Interviewer: How does a small helical protein grip a surface where aromatic rings lie among charged side chains? Rings favor close, water-excluding contact, while charges need water or a partner. That is the problem at this site on a bacterial PadR family transcriptional regulator.

The target sequence is: MLNKELVAASSTPLILSILAEGESYGYEIIQRISELSEEEISWSEGMLYPVLHRLEKEELVTSEWRLMDSGRKRKYYRLNKKGVSALQEEKHQWGIVNNTLNRLWKGSYA

The starting design, an 89-residue minibinder, is: SKSKKIREYAKMIEEMLEEYAKKDPKFKKALELFRKIKKDKPNAEKISKEILKLMSEIEEEAKKKGNGKLFDFGELYRLLYDFFDLFIQ

Co-folded model of the target and the binder:
Amino acid sequence: MLNKELVAASSTPLILSILAEGESYGYEIIQRISELSEEEISWSEGMLYPVLHRLEKEELVTSEWRLMDSGRKRKYYRLNKKGVSALQEEKHQWGIVNNTLNRLWKGSYA
Amino acid sequence: SKSKKIREYAKMIEEMLEEYAKKDPKFKKALELFRKIKKDKPNAEKISKEILKLMSEIEEEAKKKGNGKLFDFGELYRLLYDFFDLFIQ
Repeated sequence: MLNKELVAASSTPLILSILAEGESYGYEIIQRISELSEEEISWSEGMLYPVLHRLEKEELVTSEWRLMDSGRKRKYYRLNKKGVSALQEEKHQWGIVNNTLNRLWKGSYA
Repeated sequence: SKSKKIREYAKMIEEMLEEYAKKDPKFKKALELFRKIKKDKPNAEKISKEILKLMSEIEEEAKKKGNGKLFDFGELYRLLYDFFDLFIQ
């Protein structure tokens, strides 16, 4: 289970990255992250929606209500152009850390 | 209008909390807090944080019991945040 600080730091790049794959809604985002992390990252709706709300207020994502076949409405989120730029910056910043750590860790393995 | 949206969101939230309270009494406290926030605007920001904290605790417990799908927490959070944005400003 990721610690609190790492969850907070990673939530934006993870959500933006999932939305770069296509529009989605909250529960689906949670399931996708859980699948990709082999269940090591298990978000609650209460963790997710404050971040989605902030990203929408920052105009990095947009949302729309859709009527599902069941008759229920779901709020779908999609990455907009500003959000794509923000994701590239997130990739750059995380790339610096990941590359540095990987170089150190590769030296310890083989 | 802003006032109409506030009333619409409040009605939807209250109806959901009333329905959920029939299935899990922990939602009764959330309903009480939500009704209180409409009557106590000077303390609305504080009460909203209490509501969100309580929702998180209820969600966590429901997931542990395998009951998480009995309640649409996602829709409830969306409505709560939309309501808070308009009501509290």

What kind of evidence do we have?

Designer: Every structure and binding effect here is computed, and none is measured. Each round is compared with the parent, meaning the best design so far. The starting design has no reliably predicted position on the target.

Interviewer: The first round is D85Y, in the binder's fourth helix. What happens?

Designer: The predicted effect is negative. A small acid becomes a large aromatic residue, but neither version docks convincingly, so there are no contacts to explain the result.

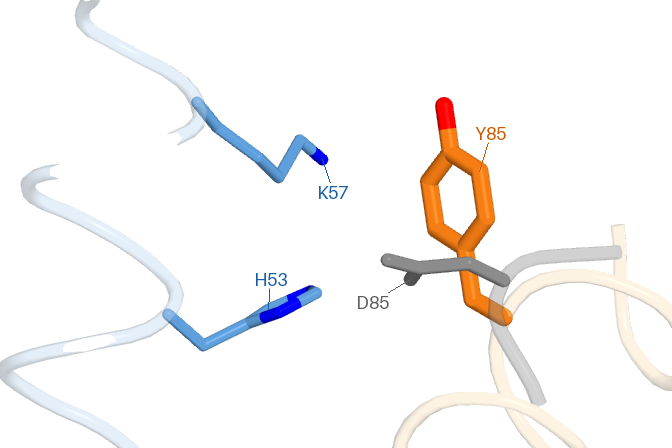
Close-up of binder D85Y with target H53 and K57, showing the old side chain in gray, the new one in orange and target residues in blue. Each close-up shows one of several predicted models, with close polar atoms joined by dashes; a bond that most other predictions lack is treated as absent in the text.

Interviewer: What about D85E, at the same position?

Designer: It is predicted to bind worse. Glutamate keeps the charge and reaches one carbon farther, yet the binder's placement stays uncertain.

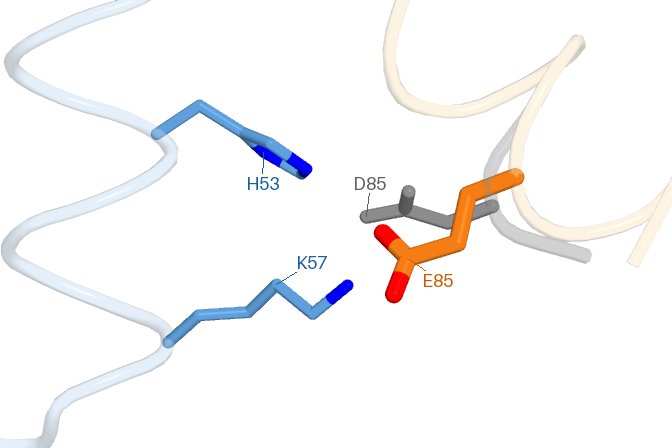
Binder D85E, with target H53 and K57.

Interviewer: And E59K, in the binder's third helix?

Designer: This is predicted to destabilize the complex. It reverses a charge, but without a trustworthy pose before or after, I cannot tie that to any target residue.

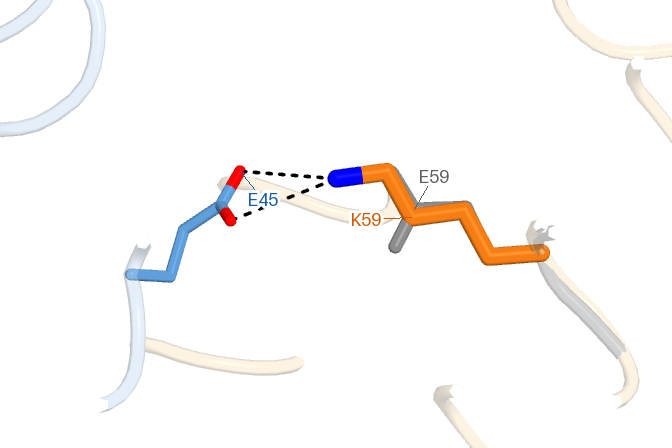
Binder E59K near target E45, with the old binder laid onto the new pose.

Interviewer: How does E59Y fare?

Designer: The predicted effect is negative here too. Trading the acid for a neutral ring leaves the docking unresolved.

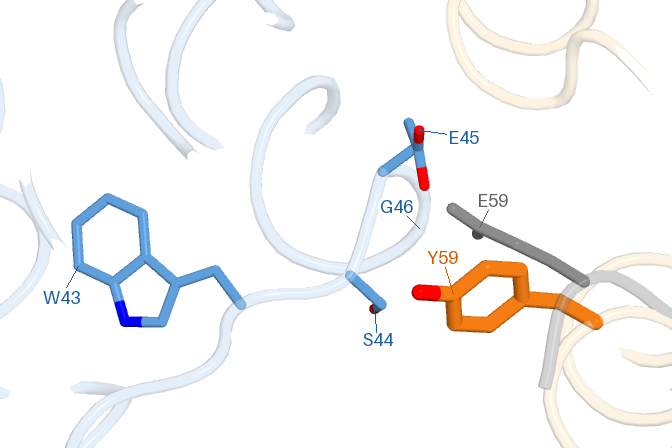
Binder E59Y, with target W43, S44, E45 and G46.

Interviewer: Back in the fourth helix, what does D85L do?

Designer: The design is predicted to bind worse. Leucine is hydrophobic and generally suits a helix better than aspartate, but no dependable binding arrangement emerges.

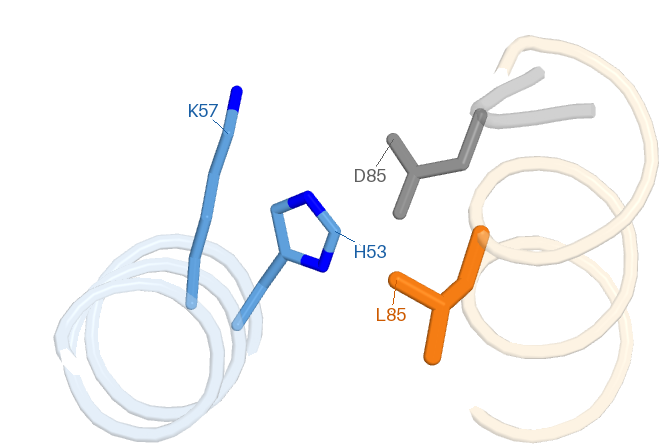
Binder D85L, with target H53 and K57.

Interviewer: And Y81Q, one turn earlier in that helix?

Designer: It is predicted to destabilize the complex. A flexible amide replaces the ring, and again there are no reliable contacts to interpret. The starting design remains the parent.

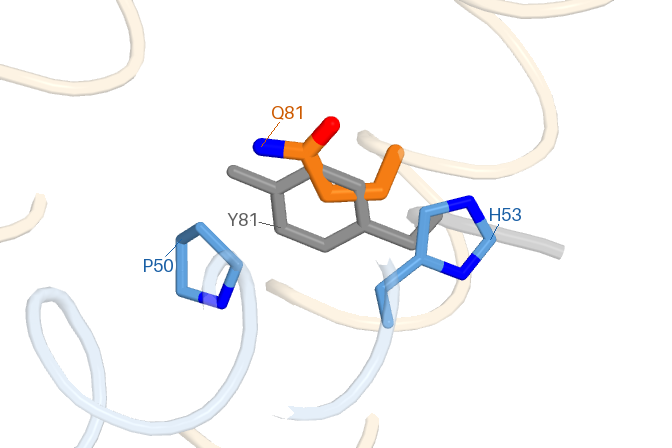
Binder Y81Q, with target P50 and H53.

Interviewer: What about R78V, also in the fourth helix?

Designer: The modelled interface improves greatly. With arginine the binder has no settled position; with valine it docks, and V78 rests against the target's Y49, W65 and K75. My inference is that a long, positive side chain fits badly between those rings and beside a lysine, whereas a compact, neutral one lets the helix approach. R78V is carried forward.

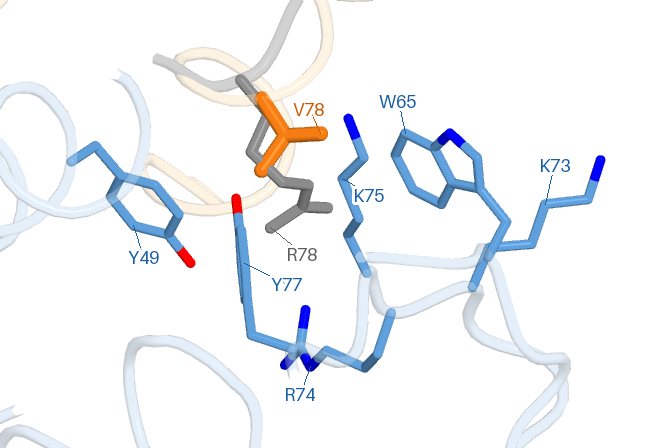
Binder R78V, with target Y49, W65, K73, R74, K75 and Y77.

Interviewer: The next round pairs D72S, in the loop before the fourth helix, with D85W. What is the result?

Designer: The pair is predicted to bind far worse. In the parent, binder D72 forms salt bridges with target R72 and R74, while serine only grazes R72. Binder D85 hydrogen-bonds to target H53; tryptophan lies against H53 and K57 without that bond. Binder E59 and D82 also end up near the target's E45 and E56, respectively, putting acid beside acid. Lost polar pairing and added repulsion plausibly both matter, but I cannot divide the blame between the substitutions.

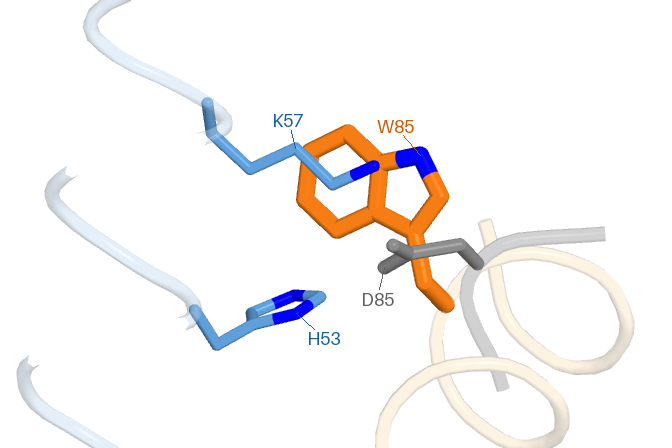
Binder D85W, with target H53 and K57.

Interviewer: What about G68A, in a binder loop, together with V78W?

Designer: The predicted effect is strongly negative. Binder G68 has no steady target contact, whereas V78 sits against target Y49, W65 and K75. With both changed, the binder no longer docks reliably. Tryptophan may be too bulky for that space, though alanine could also restrict the loop's shape, and this round does not separate the two.

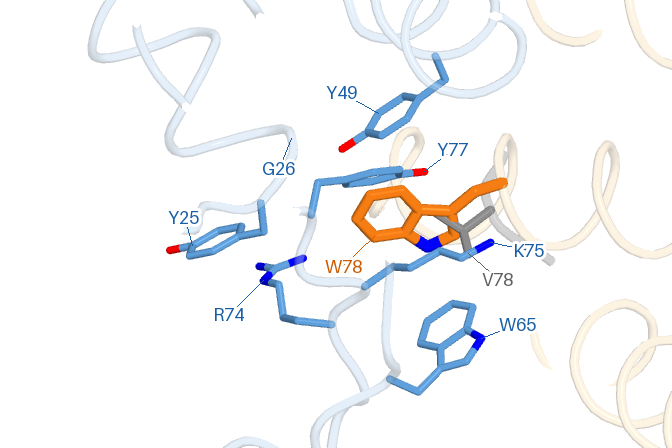
Binder V78W, with target Y25, G26, Y49, W65, R74, K75 and Y77.

Interviewer: How does E59D compare with the parent?

Designer: The modelled interface deteriorates. Binder E59 lies along target S44 and E45 and hydrogen-bonds to the backbone of E45 and G46, at the start of a helix, where exposed amide groups welcome a carboxylate. Aspartate keeps those bonds but loses the packing, and its charge sits close to that of target E45. Binder K63 gains a hydrogen bond to the backbone of target W43, evidently not enough to compensate. Glutamate's extra length seems to let it reach the backbone with less repulsion.

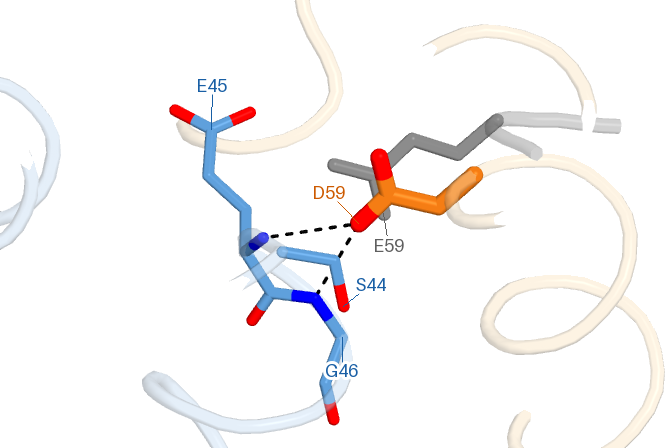
Binder E59D, with target S44, E45 and G46.

Interviewer: And D85N?

Designer: It is predicted to destabilize the complex. Binder D85 presses against target H53 and hydrogen-bonds to it, but asparagine makes only glancing contact. The two side chains are nearly the same size, which suggests that the carboxylate itself matters, perhaps as a stronger hydrogen-bond acceptor.

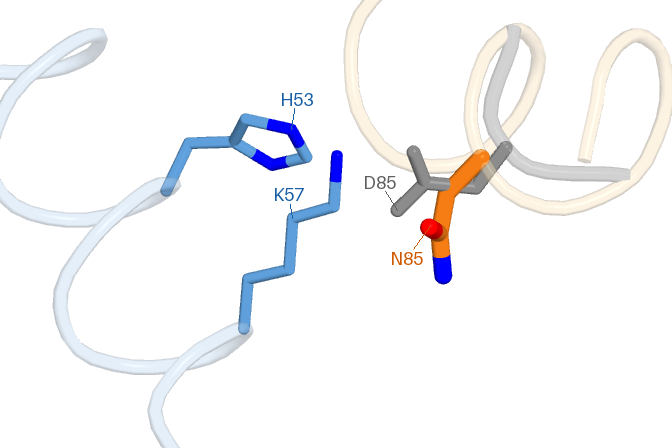
Binder D85N, with target H53 and K57.

Interviewer: What happens with Y77L, in the binder's fourth helix?

Designer: That design is predicted to bind worse. The binder's tyrosine covers target E45, G46 and Y49, while leucine keeps E45 and Y49 but loses G46. Glycine has no side chain, so it leaves a shallow patch that a flat ring probably covers better than a branched group does.

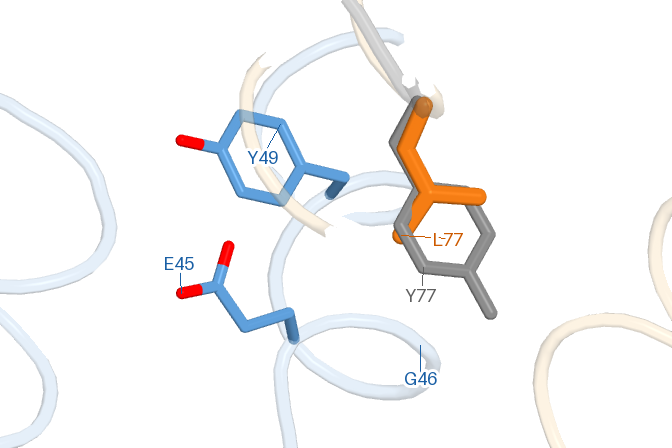
Binder Y77L, with target E45, G46 and Y49.

Interviewer: Next, E59R comes with L79I, in the fourth helix. What follows?

Designer: The modelled interface deteriorates sharply. In the parent, binder E59 holds the backbone of target E45 and G46, and binder L79 leans on target W65. The variant has no dependable pose. Arginine cannot accept those backbone hydrogen bonds, and isoleucine branches nearer the main chain, which could alter the fit against W65. Either or both may be responsible.

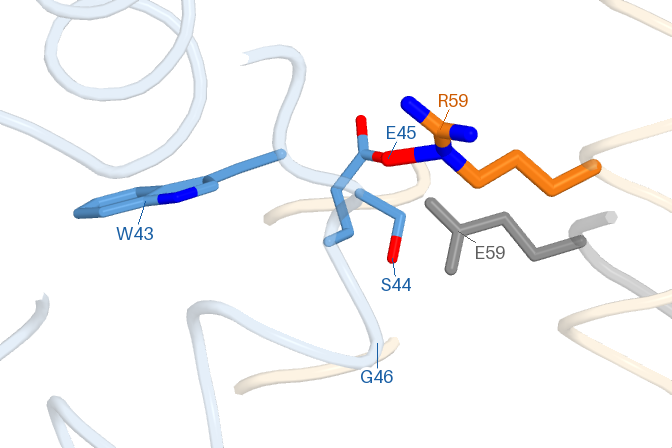
Binder E59R, with target W43, S44, E45 and G46.

Interviewer: What does D82R do, in the fourth helix?

Designer: It is predicted to destabilize the complex severely. Binder D82 forms a salt bridge with target K75. Arginine finds a new one with target E56, but brings its positive charge close to K75. Meanwhile binder D85 loses its hydrogen bond to target H53, and binder E59 comes near the like charge of target E45. I infer that the reversal disturbs the wider interface, costing more than the new bridge returns.

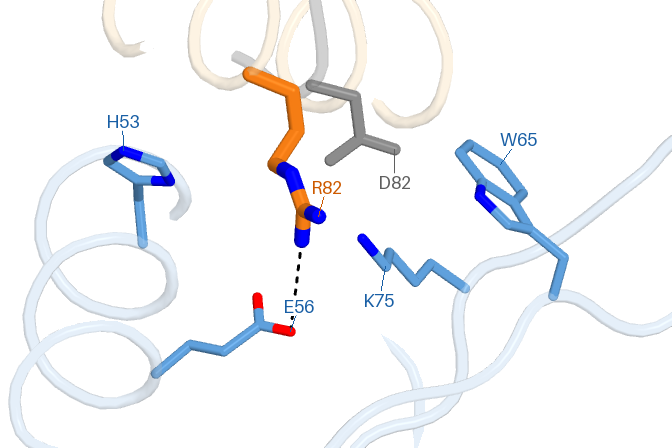
Binder D82R, with target H53, E56, W65 and K75.

Interviewer: What about M12E, in the binder's first helix, along with Y77F?

Designer: Together they are predicted to bind better. Binder M12 has no consistent contact with the target, while glutamate forms a salt bridge with target K73. Binder F77 covers the same target residues as the tyrosine, E45, G46 and Y49, so the hydroxyl looks dispensable. The new bridge is an appealing explanation, but neither substitution appears alone. Both pass into the new parent.

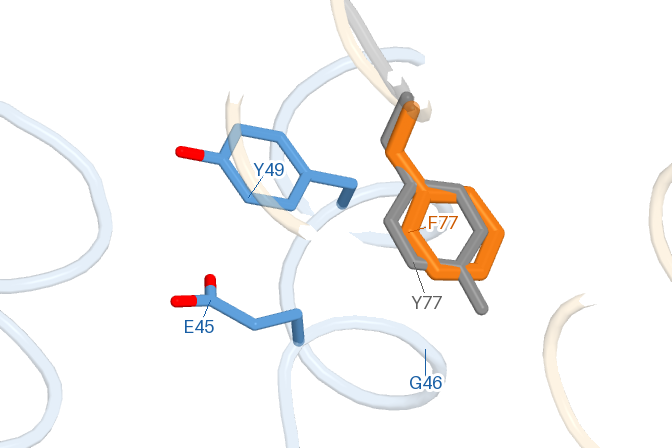
Binder Y77F, with target E45, G46 and Y49.

Interviewer: And R35K, in the binder's second helix?

Designer: The predicted effect is essentially neutral. The positive charge is preserved, and neither side chain keeps steady contact with the target. The parent retains R35.

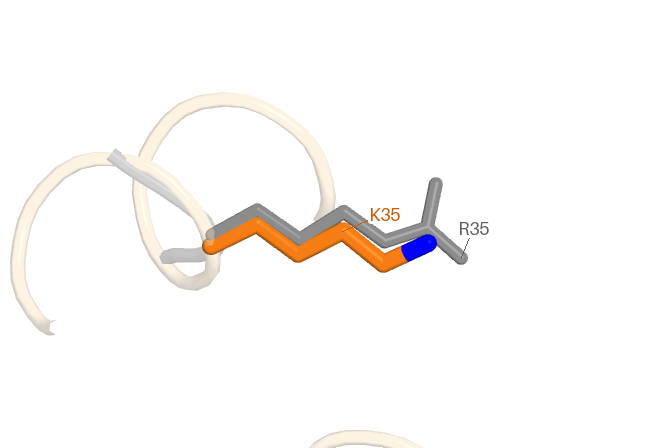
Binder R35K, with no target residue close enough to be drawn.

Interviewer: What happens with V78G?

Designer: It is predicted to stabilize the complex. Glycine only brushes target Y49, W65 and K75, where valine makes full contact, but its neighbors gain. The backbone of binder G74 hydrogen-bonds to target Y49, and binder E75 settles against target W65, although binder D72 loses its salt bridge with target R74. Glycine usually costs helix stability, so I infer that the room it frees lets the helix seat more closely. That fits the poor showing of arginine, and of the pair containing tryptophan. V78G is kept.

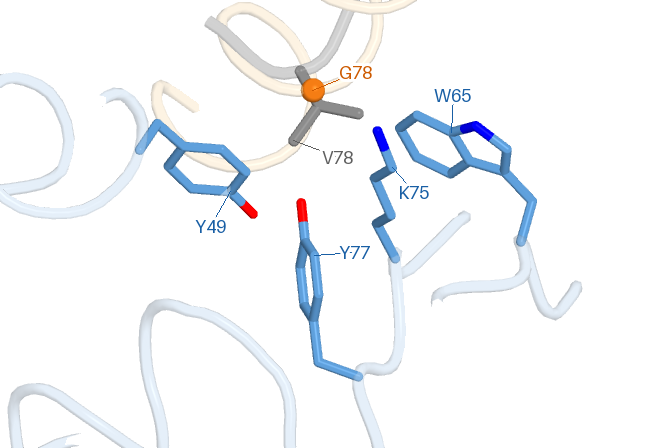
Binder V78G, with target Y49, W65, K75 and Y77.

Interviewer: Which design is best overall?

Designer: The one carrying M12E, Y77F and R78G, the last reached by way of valine. It has a confidently modelled interface and is predicted to bind far better than the start.

Its sequence is: SKSKKIREYAKEIEEMLEEYAKKDPKFKKALELFRKIKKDKPNAEKISKEILKLMSEIEEEAKKKGNGKLFDFGELFGLLYDFFDLFIQ

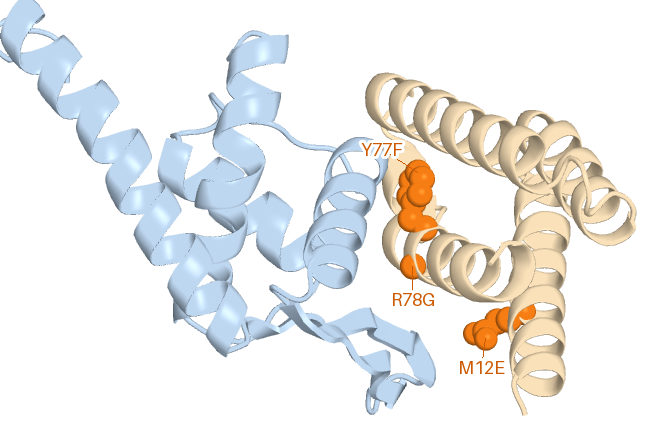
The whole final complex, with the target in pale blue, the binder in pale orange and side chains that differ from the start as orange spheres.

Interviewer: So what does this target want from a binder?

Designer: The predictions favor a helix laid closely against the target's Y49 and W65, with very little side chain at binder position 78. They favor a ring at binder 77, covering target E45, G46 and Y49. In the final model, binder F73 adds contact with target E45, binder E75 and L79 meet target W65, and binder Y81 lies over target Y49, P50 and H53, though the rounds say little about alternatives at those positions.

Around that core, the predictions favor well-placed acids. Binder E59 binds the backbone of target E45 and G46. Binder D82 pairs with target K75 and hydrogen-bonds to W65, while binder D85 hydrogen-bonds to target H53 and pairs with K57. Binder D72 and E12 meet target R72 and K73, respectively, although their separate contributions are unresolved. Hydrogen bonds from binder K63 to the backbone of target W43, and from the backbone of binder G74 to target Y49, complete the interface.

On the binder, the predictions argue against bulk at 78, leucine in place of the ring at 77, a positive charge at 59 or 82, a shorter acid at 59, and giving up the aspartate at 85.